Mutating a minibinder against a helix-turn-helix domain protein

A lone tryptophan sits on a strand near the end of the target, a helix-turn-helix domain protein from Gloeothece verrucosa. The binder is a 67-residue helical miniprotein.

Target sequence: MLLPIMTKDLRFICNLKQILEEKNLNQSELHRKSGVSMTTIRNLTSGAILERIDRGSTAKLLEALDCSFDQLYKIEWLEIED

Starting binder: MSEEERREQKEILSSIWAAAWNGDLDDEELDFALRLLREILRSGAMARAAREIIAFLEEAKRERRAR

The predicted pose of the binder on its target:
Amino acid sequence: MLLPIMTKDLRFICNLKQILEEKNLNQSELHRKSGVSMTTIRNLTSGAILERIDRGSTAKLLEALDCSFDQLYKIEWLEIED
Amino acid sequence: MSEEERREQKEILSSIWAAAWNGDLDDEELDFALRLLREILRSGAMARAAREIIAFLEEAKRERRAR
């Protein structure tokens, strides 16, 4: 077995969990307000490293949460398995 | 790559991305941003976020020409 190679890469991280806590909203309320699927919301609140930023769901979330792109997403250097 | 270079790339990408999403880039700024991002990728940095920002900017550029 070869050892995994870890590399640093710039990736998007979603701050949705913190925003929901600050606004006292749960995922179901956000789903209803935004129209974004529960699967997408669950993934964005999980702390998962984002491979892509979906334009449609992002626009809906920003409008529903009345927040800026910079509040919703951060770019960070993360260790990624190559 | 040094820590200073990584910090610089993160700041560049974050600044370009925020400006692009907010519609704050004019045509010349958009073209300059694309050239800068492509240069970052060509220098060997692994920057998945840079590829996503380039895709966003290319789409924005196509939309402007359709107006």

All structures here are predictions, and every verdict on binding comes from scoring their interfaces, not from measurement. Each candidate is made from and compared with the parent, the best design so far.

1. What happens when the binder's first helix takes W17->F and W21->M? The pair is predicted to be damaging. Both mutations replace a large indole ring with a smaller hydrophobic group, but neither the starting design nor this candidate docks reliably, so contacts cannot explain the result.

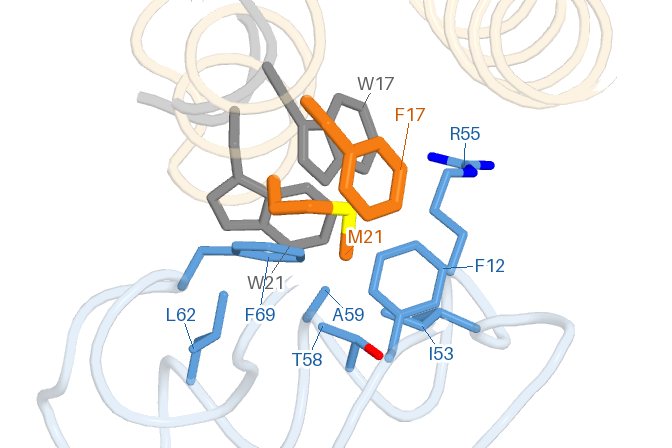
W17->F and W21->M near target F12, I53, R55 and F69, with old side chains gray, new ones orange and target residues blue. Each close-up shows one of several predicted models, with close polar atoms joined by dashes; the text follows the consensus of the predictions, so the two can differ.

2. How does E52->D, in the binder's third helix, fare? It is inferior by the score. The side chain shortens while keeping its negative charge, and the placement on the target stays too uncertain to show why that matters.

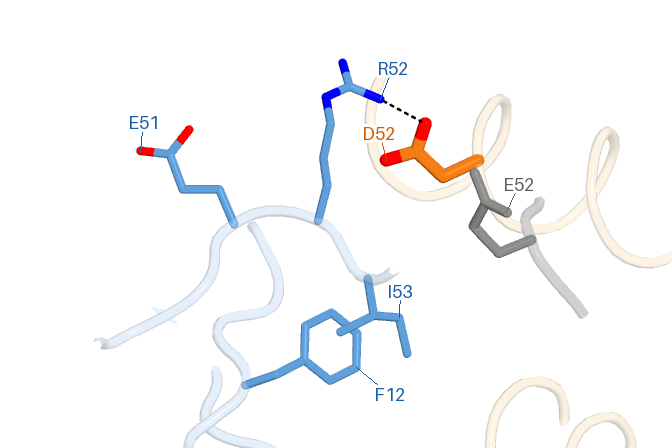
E52->D beside target F12, E51, R52 and I53.

3. What does Q9->I do in the first helix? It is predicted to bind better and becomes the parent. The binder now has a credible pose, with I9 resting against target W77. A hydrophobic side chain plausibly suits that ring better than a polar amide does.

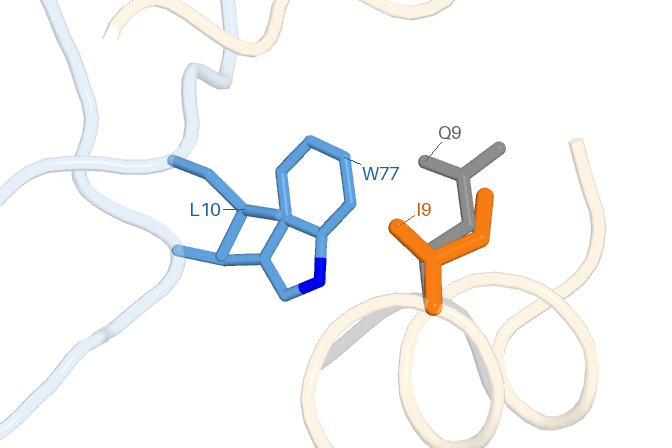
Q9->I with target L10 and W77.

4. What follows from K10->E together with F56->V? Predicted binding is weaker. Binder K10 forms a salt bridge with target E76, which a glutamate cannot do; E10 lies against I75 and W77 instead. In the third helix, the smaller V56 loses the contact F56 makes with target R55. Either loss could be responsible.

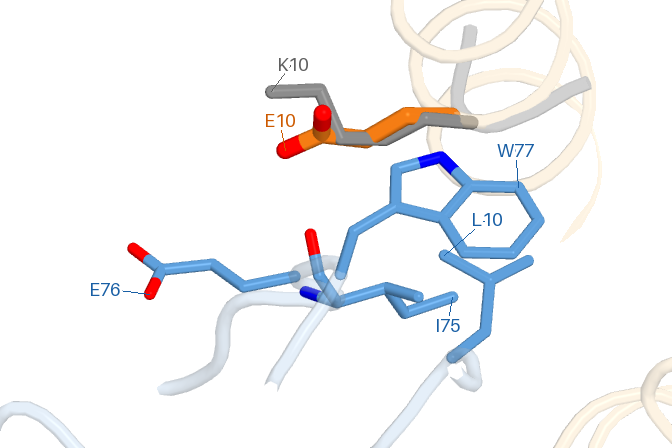
K10->E with target L10, I75, E76 and W77.

5. How do E3->I and I9->M, both in the first helix, compare with the parent? They are predicted to be tolerated, with about the same standing, and the parent stays. Binder E3 only grazes target K8, and neither new residue holds a consistent contact. Since M9 gives up W77 at no evident cost, that particular contact may be dispensable.

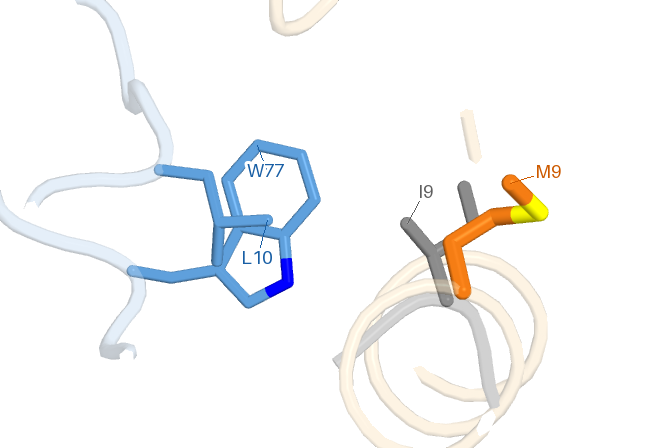
I9->M with target L10 and W77.

6. What is the effect of W21->V with F56->Y? The candidate is predicted to bind far worse and has no reliable pose. In the parent, binder W21 spreads over target R55, T58, L62 and F69, a surface valine is probably too small to cover. The hydroxyl added at position 56, next to target R55, may also contribute.

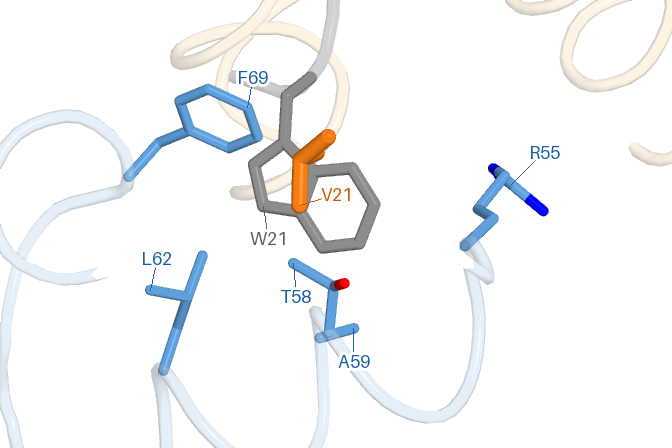
W21->V with target R55, T58, A59, L62 and F69.

7. Does I53->V, in the third helix, change the prediction? It is inferior by the score. Binder I53 leans on target F12, whereas V53 meets W77 in a different pose. The missing methyl group may help seat the helix, though the rearrangement makes a local explanation uncertain.

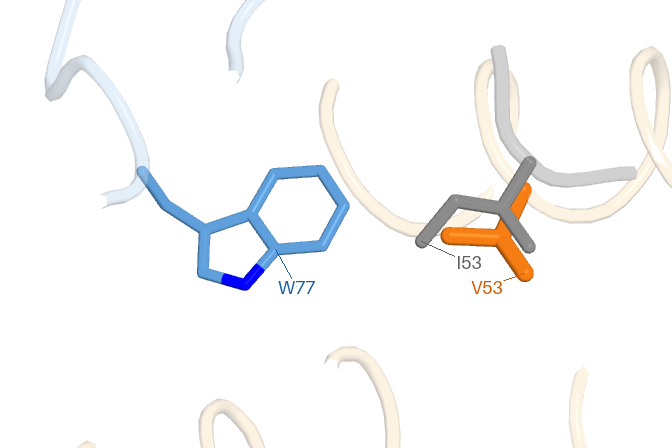
I53->V and target W77, with the old binder laid onto the new pose.

8. What comes of combining E3->Y and E52->G? The combination is predicted to be damaging. Binder Y3 finds no lasting partner. E52 lies against target F12 and R52, while G52 only brushes F12 and E51. Removing a side chain there, and putting flexible glycine in a helix, is the likelier cause, though it is not tested alone.

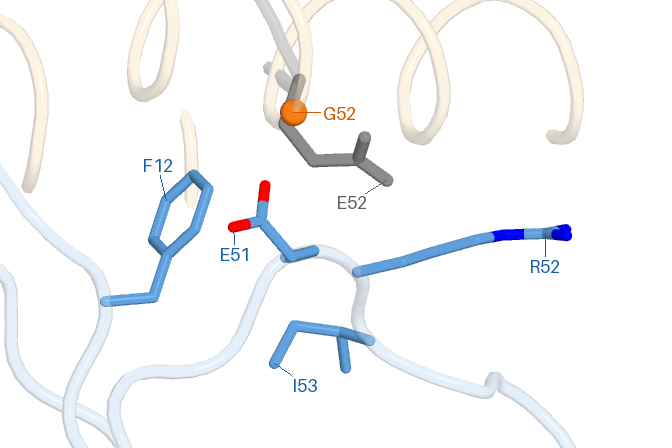
E52->G with target F12, E51, R52 and I53.

9. How does the third helix respond to R48->H and I53->L? The pair is predicted to be advantageous, and both mutations pass to the new parent. Binder R48 makes a salt bridge with target E51 but also sits close to the positive R11. H48 keeps the main-chain hydrogen bonds to D9 and L10, touches R11 and E51, and hydrogen-bonds to the backbone of E51. Relief of charge repulsion may help. L53 loses steady contact with F12, and the two mutations' shares cannot be separated.

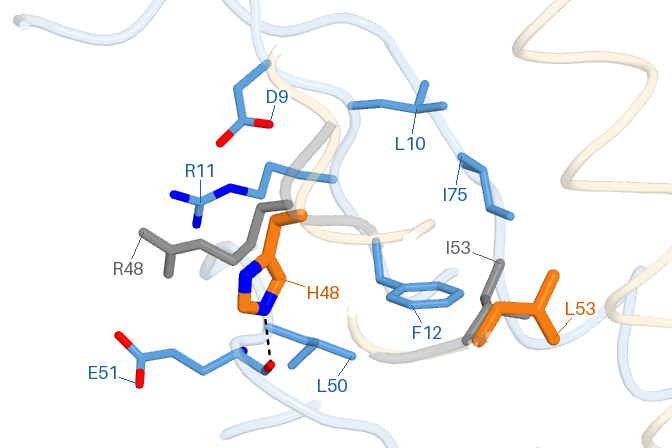
R48->H and I53->L with target D9, L10, R11, F12 and E51.

10. What does W21->I do on its own? Predicted binding is much weaker. Binder W21 covers target R55, T58, A59, L62 and F69, but I21 reaches only T58 and F69, and nearby binder W17 loses target I75. Hydrophobicity alone appears insufficient: this patch seems to need the broad ring, consistent with the earlier methionine and valine candidates.

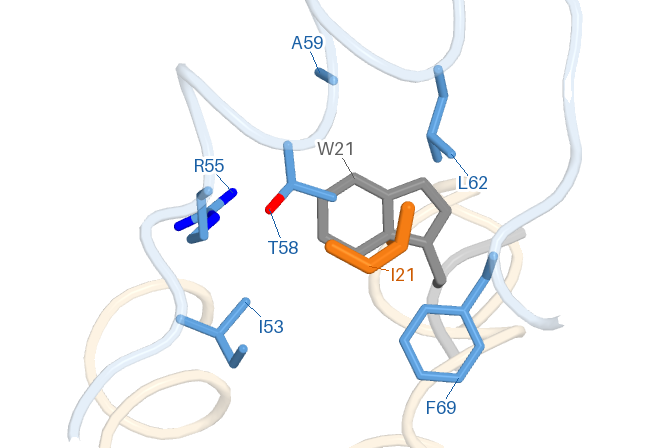
W21->I with target R55, T58, A59, L62 and F69.

11. What happens with K10->P? It is far inferior by the score. Binder P10 still touches target L10, I75 and W77, but the salt bridge to E76 is gone, as are binder M1's contact with W77 and binder R6's with K8. Beyond removing the charge, proline lacks a backbone NH and probably distorts the first helix.

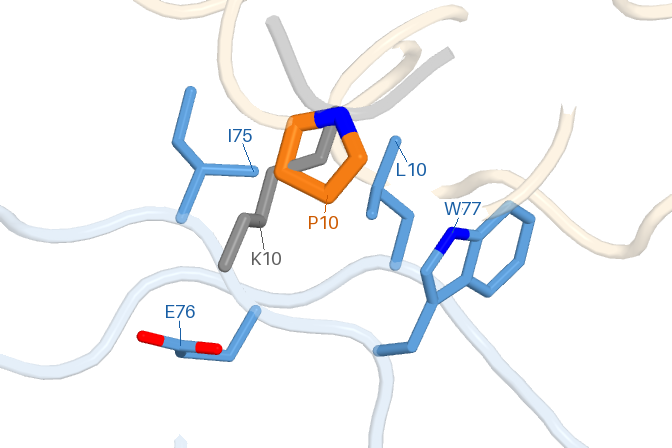
K10->P with target L10, I75, E76 and W77.

12. How does K10->E fare alongside E59->L? The candidate is predicted to bind worse. Binder E10 gains a hydrogen bond to the backbone of target W77, but trades the salt bridge for a like charge beside E76. Position 59, in the third helix, only skims target R55 with either residue. Every replacement of K10 tried so far loses ground, which suggests that its positive charge matters.

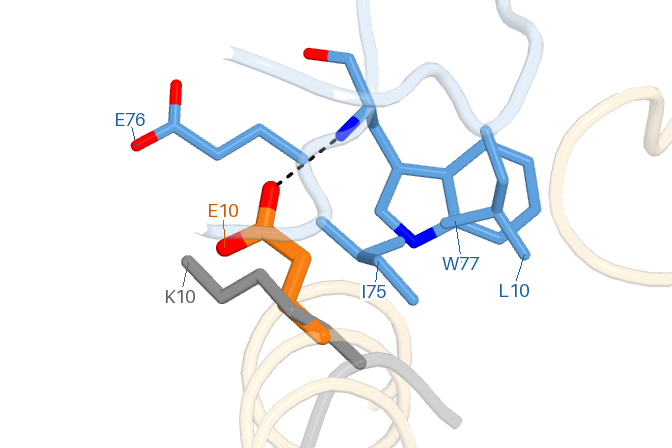
K10->E with target L10, I75, E76 and W77.

13. What results from A49->D with E59->Q? They are predicted to be very damaging, and the pose becomes unreliable. Binder A49, in the third helix, shares a backbone hydrogen bond with target L10 and nestles among L10, F12 and I75. A carboxylate would be costly to bury there. Because E59 is peripheral in the parent, A49->D is the stronger suspect.

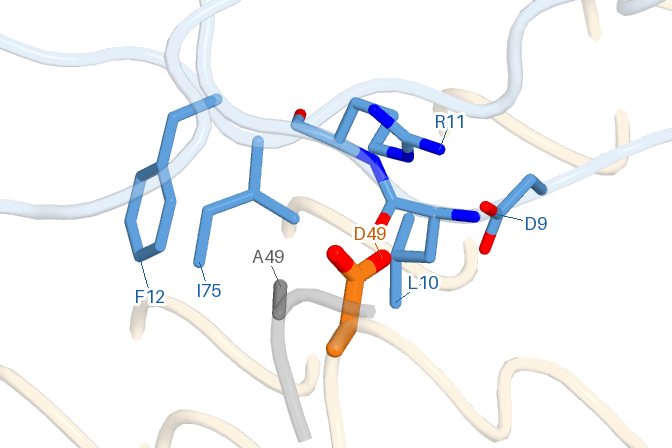
A49->D, laid onto the parent's pose, with target L10, R11, F12 and I75.

14. Where do M46->E and E63->Y leave the design? Predicted binding is far weaker, with no dependable pose. Binder M46, in the loop before the third helix, touches target T7 and D9 and pairs its backbone with L10. A glutamate there may be repelled by D9. E63 hardly reaches target R55, although an effect of the bulky tyrosine cannot be excluded.

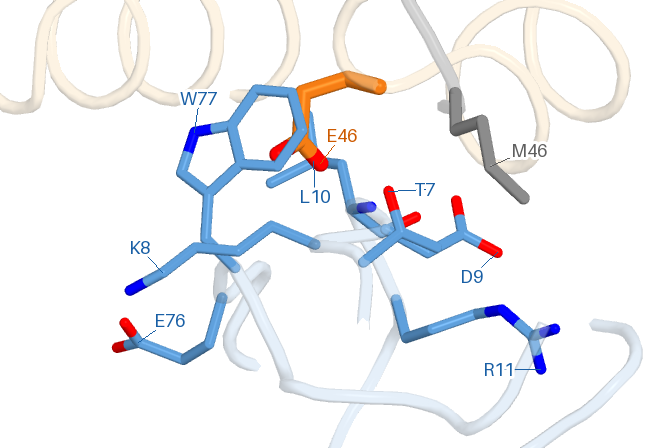
M46->E, laid onto the parent's pose, with target T7, K8, D9 and L10.

15. What do M1->F and R6->Q do at the binder's N-terminal end? The candidate is predicted to bind much worse. F1 loses the contact M1 makes with target W77, and binder M46 loses T7 and D9. Yet Q6 keeps the packing and main-chain hydrogen bond to W77 and adds a hydrogen bond to target K8. These modest changes do not readily explain so large a drop.

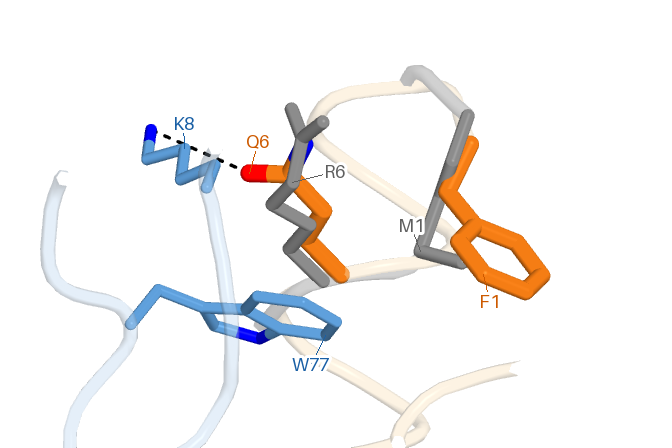
R6->Q and M1->F with target K8 and W77.

16. What is the outcome of M46->S with E52->I? The candidate is far superior by the score, and both mutations are kept. Binder S46 retains the backbone pairing with target L10 and hydrogen-bonds to D9, offering a donor where glutamate would bring a like charge. Binder E52 touches only target R52 in this parent, whereas I52 fits against F12, L50, E51, R52 and I53. That largely hydrophobic patch plausibly prefers isoleucine to glutamate, aspartate or glycine. Binder W17 also gains target Y73, and A18 gains F69. Neither mutation can be credited alone.

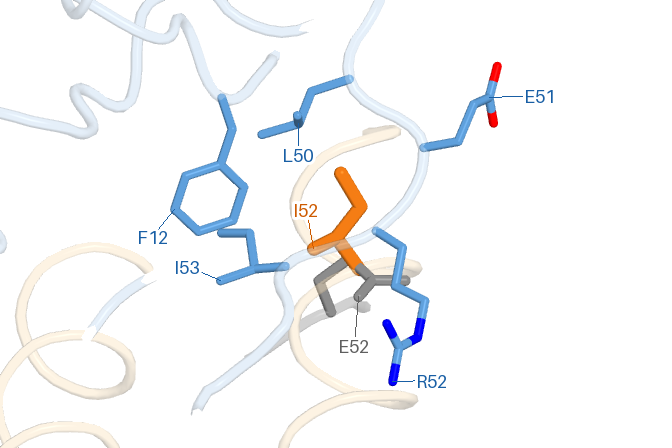
E52->I with target F12, L50, E51, R52 and I53.

This last candidate is the best overall. It carries Q9->I, M46->S, R48->H, E52->I and I53->L, has a confidently modelled interface, and is predicted to bind far better than the starting design.

Final binder: MSEEERREIKEILSSIWAAAWNGDLDDEELDFALRLLREILRSGASAHAARILIAFLEEAKRERRAR

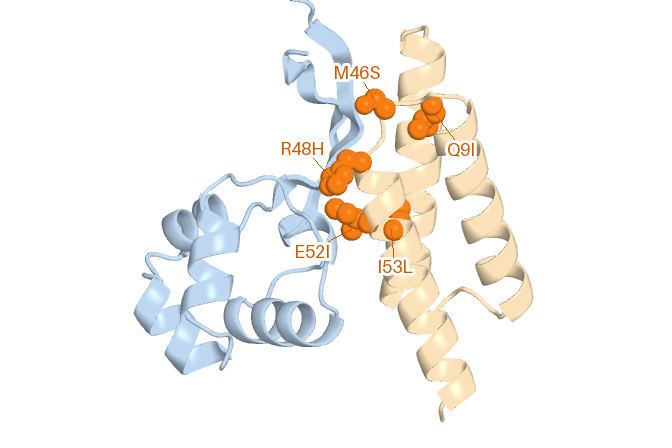
The final complex, with the target pale blue, the binder pale orange and side chains that differ from the start as orange spheres.

What does this target want from a binder? The predictions favor large aromatic side chains on the first helix. Binder W21 spans target R55, T58, A59, L62 and F69, while W17, never mutated alone, lies against F12, I53, F69, Y73 and I75. Earlier in that helix, they favor a hydrophobic residue at position 9 near target W77 and lysine at 10 opposite E76, with M1 and R6 best left in place beside W77.

Along target D9 and L10, the models favor main-chain hydrogen bonds from binder positions 46 to 49, with a small hydrogen-bond donor at 46, histidine at 48 and alanine at 49. Hydrophobic I52 and L53 meet target F12 in the final model, and F56 lies against I53 and R55. Most of these preferences rest on paired mutations and remain tentative. The predictions argue against a smaller residue at 21, proline at 10, acidic residues at 10, 46 or 49, aspartate or glycine at 52, and valine at 53.